The target is a phage head morphogenesis domain-containing protein from Alphaproteobacteria, and the chain here may be just one domain of it.

Target sequence: MRYDLATLVRRSQNPRRKTIDIRPIAPPGMLAQALFARCYRPVVNAWTAALPRVLAEYERSIAVRDQLSGNSGQFTDSISSLSDLLDAIGKELSDLVLQLLPELREWAARVSDWHTGQWRGAVLSATNVDIEQVLLASGQPQSVAETIAWNVSLIKDVNAQAQQRIANAVFAAARGNVPTRDLARQLREIVGMSRTRSMNIASDQLTKFSSALDQERATDAGLETYTWMWSHKKHGRKEHIARDGDVFRYDKPPQDGPPGSLPFCGCRARARLELK

Starting binder, a 93-residue minibinder: SSKLKKRAIREQFEDVKELLKDLPLTVESAEEFEEFFEKFLEEMTEEFDDNIEDNDDFDDDDIKELRKVFDEKLDDLRDFFEDLLKKYKKRNK

Every structure, contact and binding outcome I describe comes from a structure prediction model, and none has been measured.

The first mutant carries S1Y, V16R and N51T. In the starting binder, S1 makes a backbone hydrogen bond to the target's N128, V16 rests on the target's W114, and N51 only grazes R23 and S125. Predicted binding is reduced, so the starting binder remains the running best. The model doesn't settle on a placement for this mutant, which leaves no new contacts to read. V16R probably hurts, since it puts a charge where a greasy side chain met an aromatic ring, but the three mutations can't be separated.

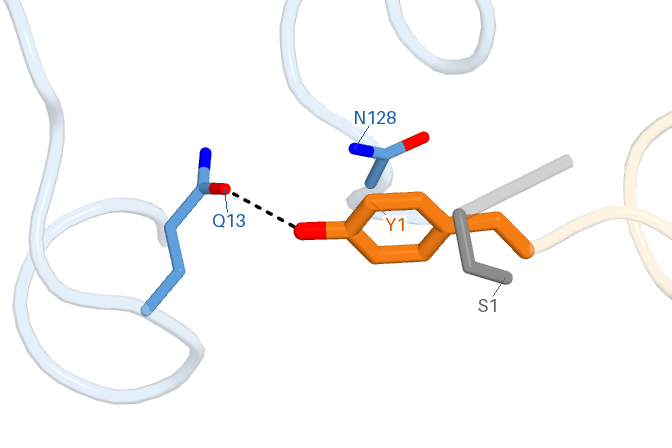
S1Y in close-up, with the old side chain in gray, the new one in orange, and the target's Q13 and N128 in blue. Only one of the repeated predictions is pictured each time, with dashes for its possible hydrogen bonds; the discussion ignores those that don't recur across predictions.

Now a single mutation, L23K, on the first helix. L23 sits against the target's M30. With lysine there, predicted binding is reduced, and the mutation is dropped. Again there is no trustworthy pose. The likely reason is simple: lysine brings a positive charge to a spot where leucine was meeting another greasy side chain.

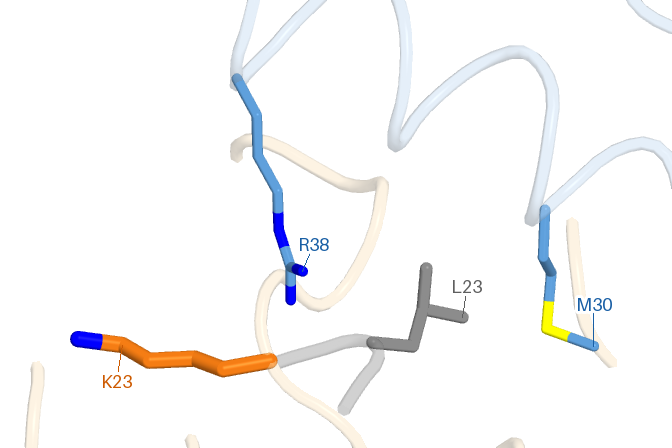
L23K laid onto the earlier design's pose, with the target's M30 and R38.

The next mutant combines D15Q, E18K and D57M. D15 lies against the target's W114, E18 lightly touches R110, and D57, in a loop, forms a salt bridge with R17. Predicted binding is improved, and all three mutations go into the running best. Q15 now rests on G117, K18 has no lasting contact with the target, and M57 lies against R17 without the salt bridge. The contacts don't explain the gain, and nothing here tells us which mutation brings it.

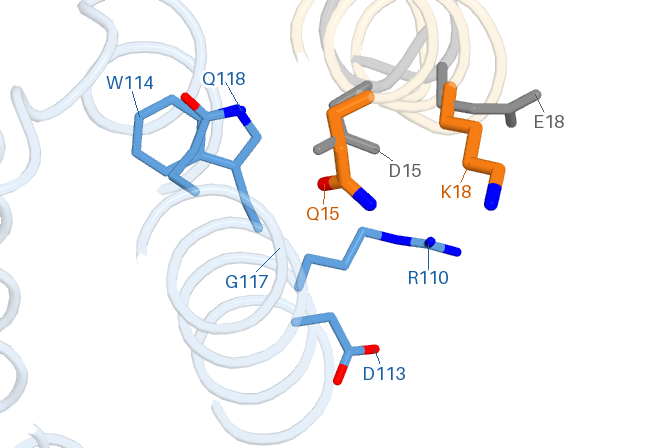
D15Q and E18K beside the target's R110, D113, W114, G117 and Q118.

P24A comes next, near the end of the first helix. P24 has no lasting contact with the target. Predicted binding is greatly improved, and A24 is carried forward. The alanine doesn't touch the target either, so the effect must be indirect. Proline fits poorly inside a helix and alanine fits well, so my inference is that the helix now holds a better shape. Elsewhere, K5 reaches L124 and hydrogen-bonds to N128, and D22 adds a salt bridge with R38, while S1 loses its backbone bond to N128 and M57 leaves R17.

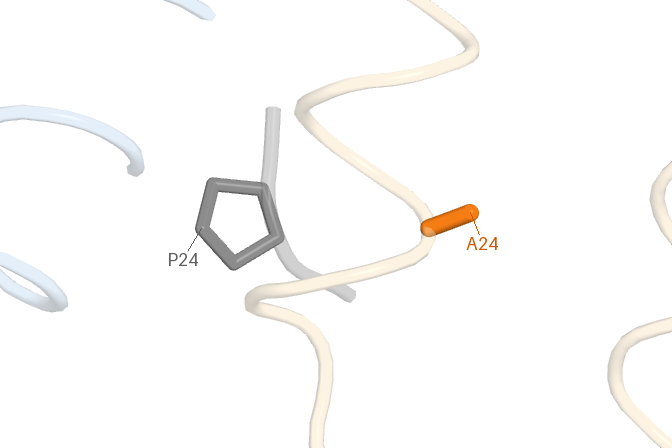
P24A, with the old binder laid onto the new pose and no target residue close enough to be drawn.

Back up the same helix, we try Q12D. Q12 both hydrogen-bonds to the target's Q118 and lies against it. Predicted binding is reduced, and Q12 stays. D12 keeps the hydrogen bond but loses the broader contact, plausibly because aspartate is shorter.

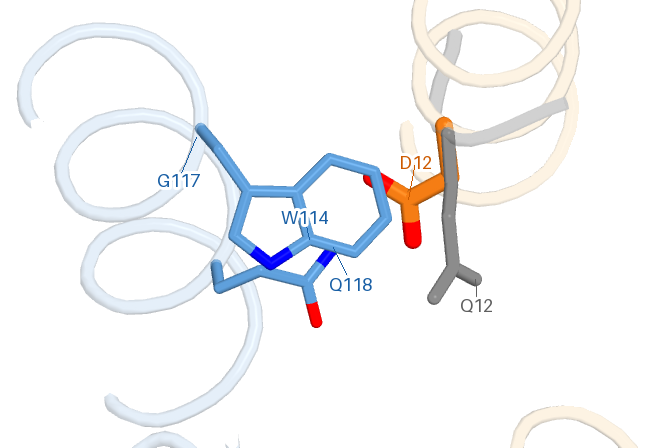
Q12D near the target's W114, G117 and Q118.

The following mutant has E11H, L20N and D56A. E11 forms a salt bridge with the target's R120, L20 sits on M30, and D56 forms a salt bridge with R17. Predicted binding is greatly reduced, and the running best is unchanged. The model finds no reliable pose. Together the mutations remove two acidic partners for arginines and one greasy contact, which probably adds up, though we can't say which loss matters most.

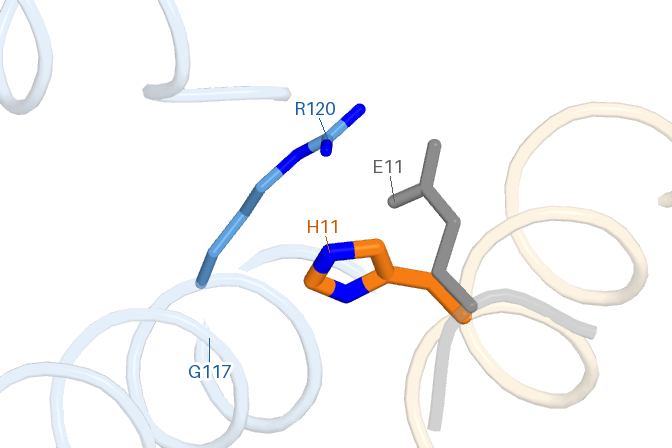
E11H beside the target's G117 and R120.

Here we have D22A, F40M and N51I. D22 forms salt bridges with the target's R38 and R110, F40 on the second helix lies against P28, M30 and W114, and N51 hydrogen-bonds to S125. Predicted binding is greatly reduced, so none of these is kept. A22 still touches R110 but has no charge to offer it. M40 keeps P28 and M30 but loses W114, I51 moves onto R23, and T26 loses its backbone hydrogen bond to Q33. The missing acid at 22 is a likely contributor, but it isn't tested alone.

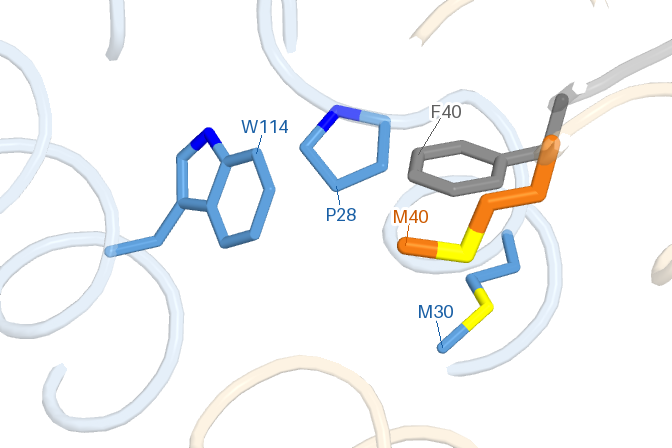
F40M beside the target's P28, M30 and W114.

E28A is a single mutation in the loop after the first helix. E28 forms salt bridges with two target arginines, R41 and R195. Predicted binding is greatly reduced, and E28 stays. A28 has no lasting contact with the target, and T26 again loses its backbone bond to Q33. Because this mutation stands alone, the inference is fairly direct: the negative charge facing those two arginines matters.

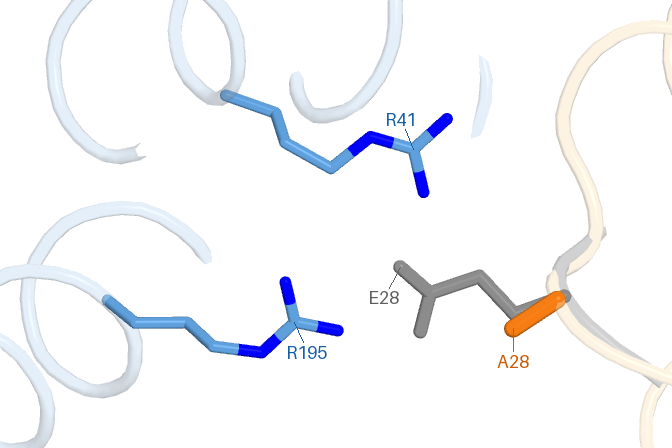
E28A beside the target's R41 and R195.

Another triple mutant: E11I, L19Y and V27S. E11 pairs with the target's R120, L19 nestles among M30, L31 and W114, and V27 just brushes Q33. Predicted binding is greatly reduced, and the running best stands. I11 has only faint contacts, Y19 keeps M30 and L31 but loses W114, and S27 touches nothing steadily. A few contacts appear elsewhere, including A8 on G121, while Q12 loses its bond to Q118. Isoleucine can't replace the charge that E11 offers R120, which may be part of the story.

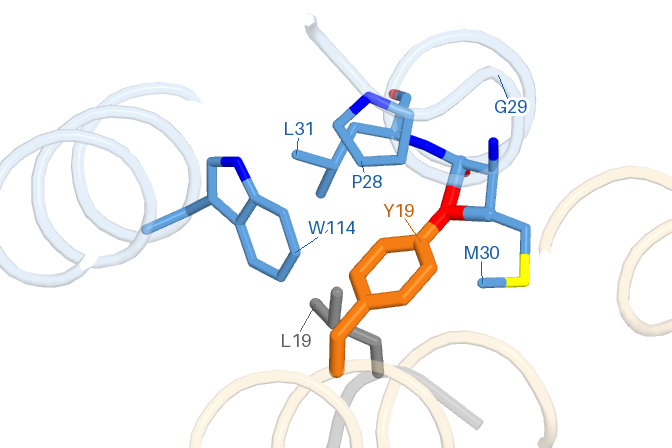
L19Y among the target's P28, G29, M30, L31 and W114.

We return to position 12 with Q12L. In the running best, Q12 bonds to and lies against the target's Q118. Predicted binding is essentially unchanged, and the mutation isn't carried forward. L12 gives up Q118 and settles on W114 instead. Presumably one greasy contact makes up for one polar contact.

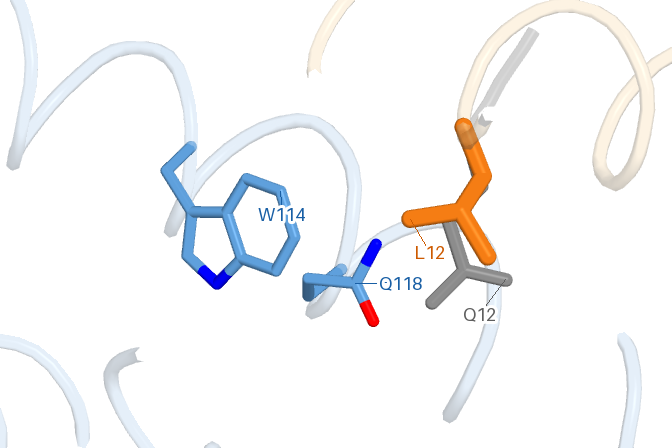
Q12L beside the target's W114 and Q118.

This mutant joins L19M, T26K and E28A. L19 sits among the target's M30, L31 and W114. T26 makes backbone hydrogen bonds to Q33 and R41 and lies against A37 and R38, and E28 pairs with R41 and R195. Predicted binding is greatly reduced, and all three are dropped. There is no dependable pose to inspect. E28A alone already costs this much, so we learn little about L19M or T26K.

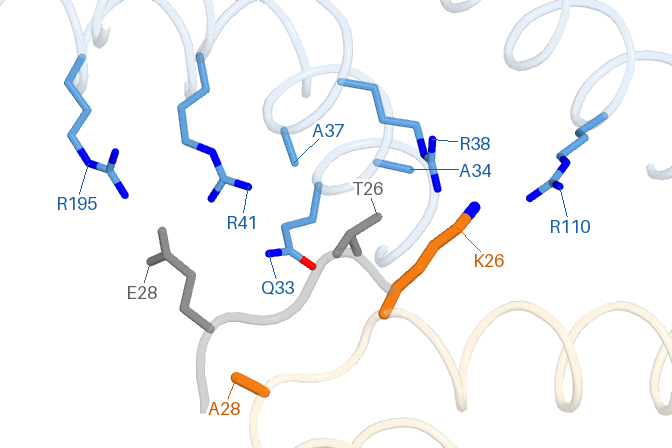
T26K and E28A among the target's Q33, A34, A37, R38, R41, R110 and R195.

M57Q tests the loop near the end of the binder, where M57 now lies against the target's N128. Predicted binding holds level, and M57 is retained. Q57 makes only light contact with Q13, S125, A126 and N128. This spot seems to accept either a greasy or a polar side chain.

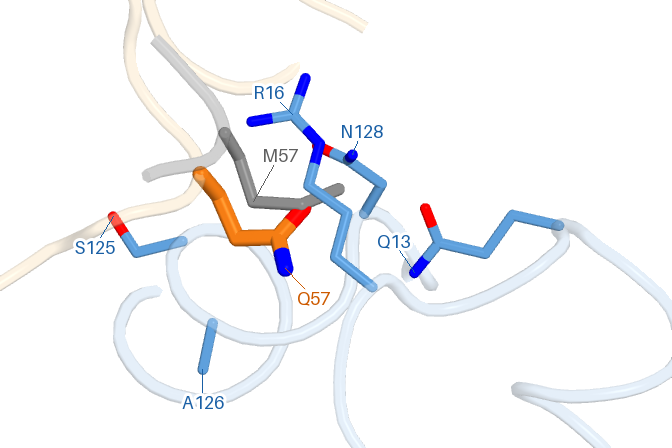
M57Q near the target's Q13, R16, S125, A126 and N128.

Next, R7Y. R7 forms a salt bridge with the target's E132, though it also sits near R120, which has the same charge. Predicted binding is reduced, and R7 stays. Y7 merely grazes R120 and can't replace the charge pairing with E132, the likeliest reason for the loss. The change also spreads: E11 loses its salt bridge with R120, and T26 its backbone bond to Q33.

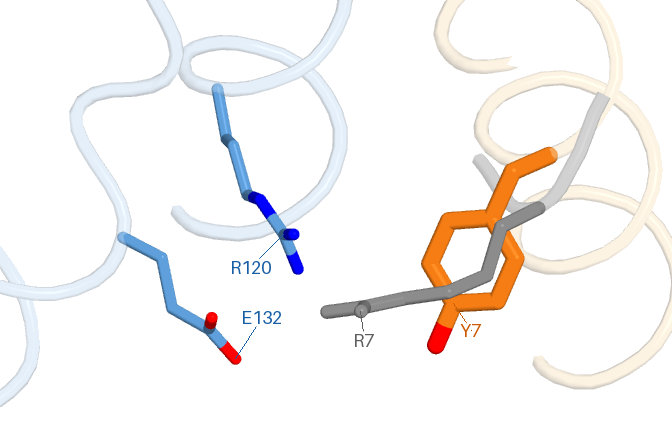
R7Y beside the target's R120 and E132.

At position 5 we try K5F. K5 lies along the target's L124 and hydrogen-bonds to N128. Predicted binding is about the same, so K5 remains. F5 loses the hydrogen bond but covers both L124 and S125, and that trade looks roughly even.

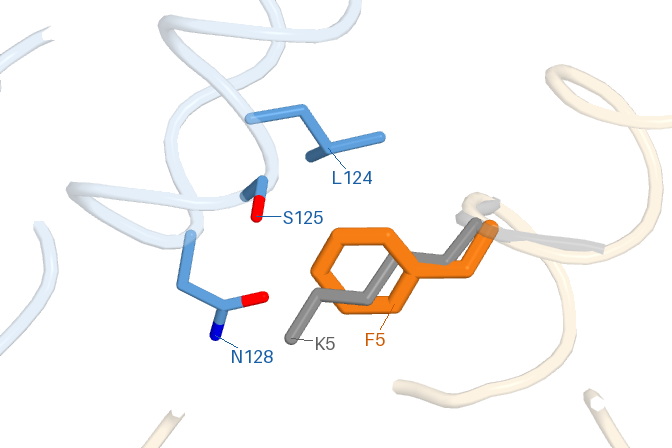
K5F beside the target's L124, S125 and N128.

Now E11P, Q12R and T26R together. E11 pairs with the target's R120, Q12 meets Q118, and T26 touches A37 and R38 while its backbone bonds to Q33 and R41. Predicted binding is greatly reduced, and the running best is kept. P11 has no lasting contact, R12 only skims D113, and R26 sits close to R38, a like charge. Proline inside the helix probably does harm, as does losing the acid at 11, but the shares can't be divided.

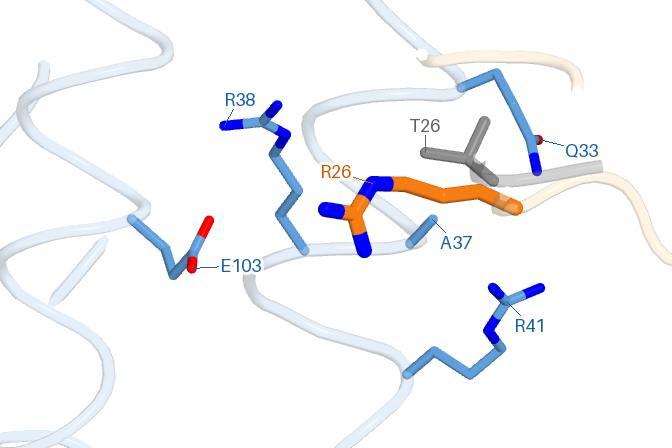
T26R near the target's Q33, A37, R38, R41 and E103.

This mutant brings A8V, Q12D and F40H. A8 barely reaches the target's L124, Q12 bonds to Q118, and F40 lies against P28, M30 and W114. Predicted binding is improved, and all three mutations join the running best. V8 now sits firmly on L124, D12 only brushes Q118, and H40 keeps M30 and W114 but gives up P28. L4 also gains D130, and F36 gains G29 and M30. Q12D alone reduces predicted binding, so the gain more likely comes from A8V, F40H or the combination. Valine's larger greasy surface against L124 is a reasonable guess.

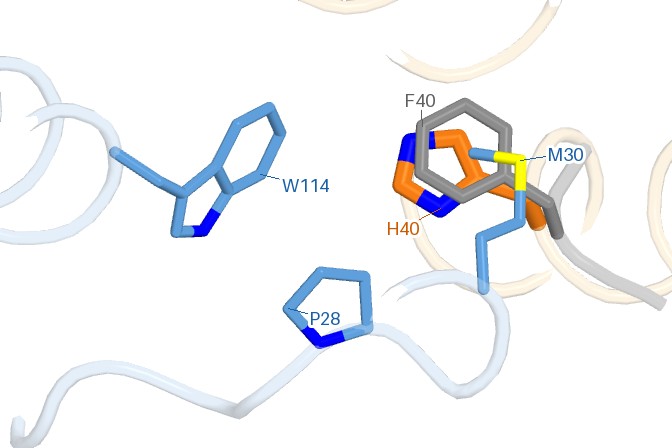
F40H beside the target's P28, M30 and W114.

That mutant is the overall best, with predicted binding greatly improved over the starting binder. It carries A8V, Q12D, D15Q, E18K, P24A, F40H and D57M: SSKLKKRVIREDFEQVKKLLKDLALTVESAEEFEEFFEKHLEEMTEEFDDNIEDNDMFDDDDIKELRKVFDEKLDDLRDFFEDLLKKYKKRNK

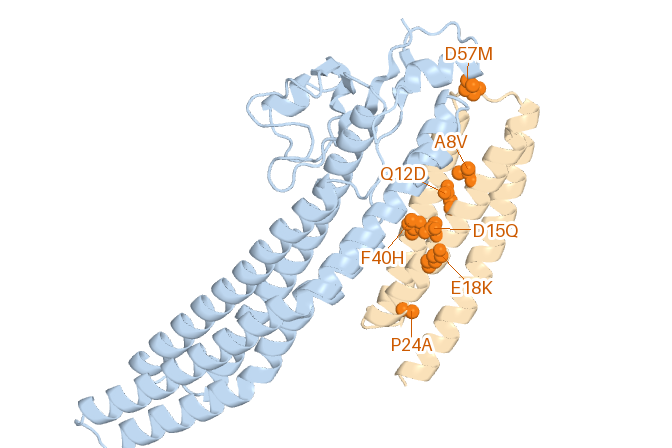
The whole final complex, with the target in pale blue, the binder in pale orange, and the side chains that differ from the start as orange spheres.

So what does this target want from a binder? The predictions favor a first helix that carries most of the interface, with two kinds of side chain. Greasy ones belong at 16, 19, 20 and 23, facing the target's W114, M30 and L31, and valine at 8 suits L124. L23K is the clean warning against charge here; the evidence at 16, 19 and 20 comes only from combined mutations.

Acidic side chains belong opposite the target's arginines. E28 has the firmest support, since removing it alone is very costly. E11 and D22 look important too, but they change only alongside other mutations. At position 7 the need flips: the predictions favor a positive charge to meet E132.

Positions 5 and 57 are forgiving. Position 12 accepts leucine, while aspartate there depends on its surroundings. At 40, histidine appears in an improved mutant and methionine in a much poorer one, so an aromatic ring looks like the safer choice, though neither is tested alone. Finally, the predictions favor keeping proline out of the first helix, even where it faces away from the target.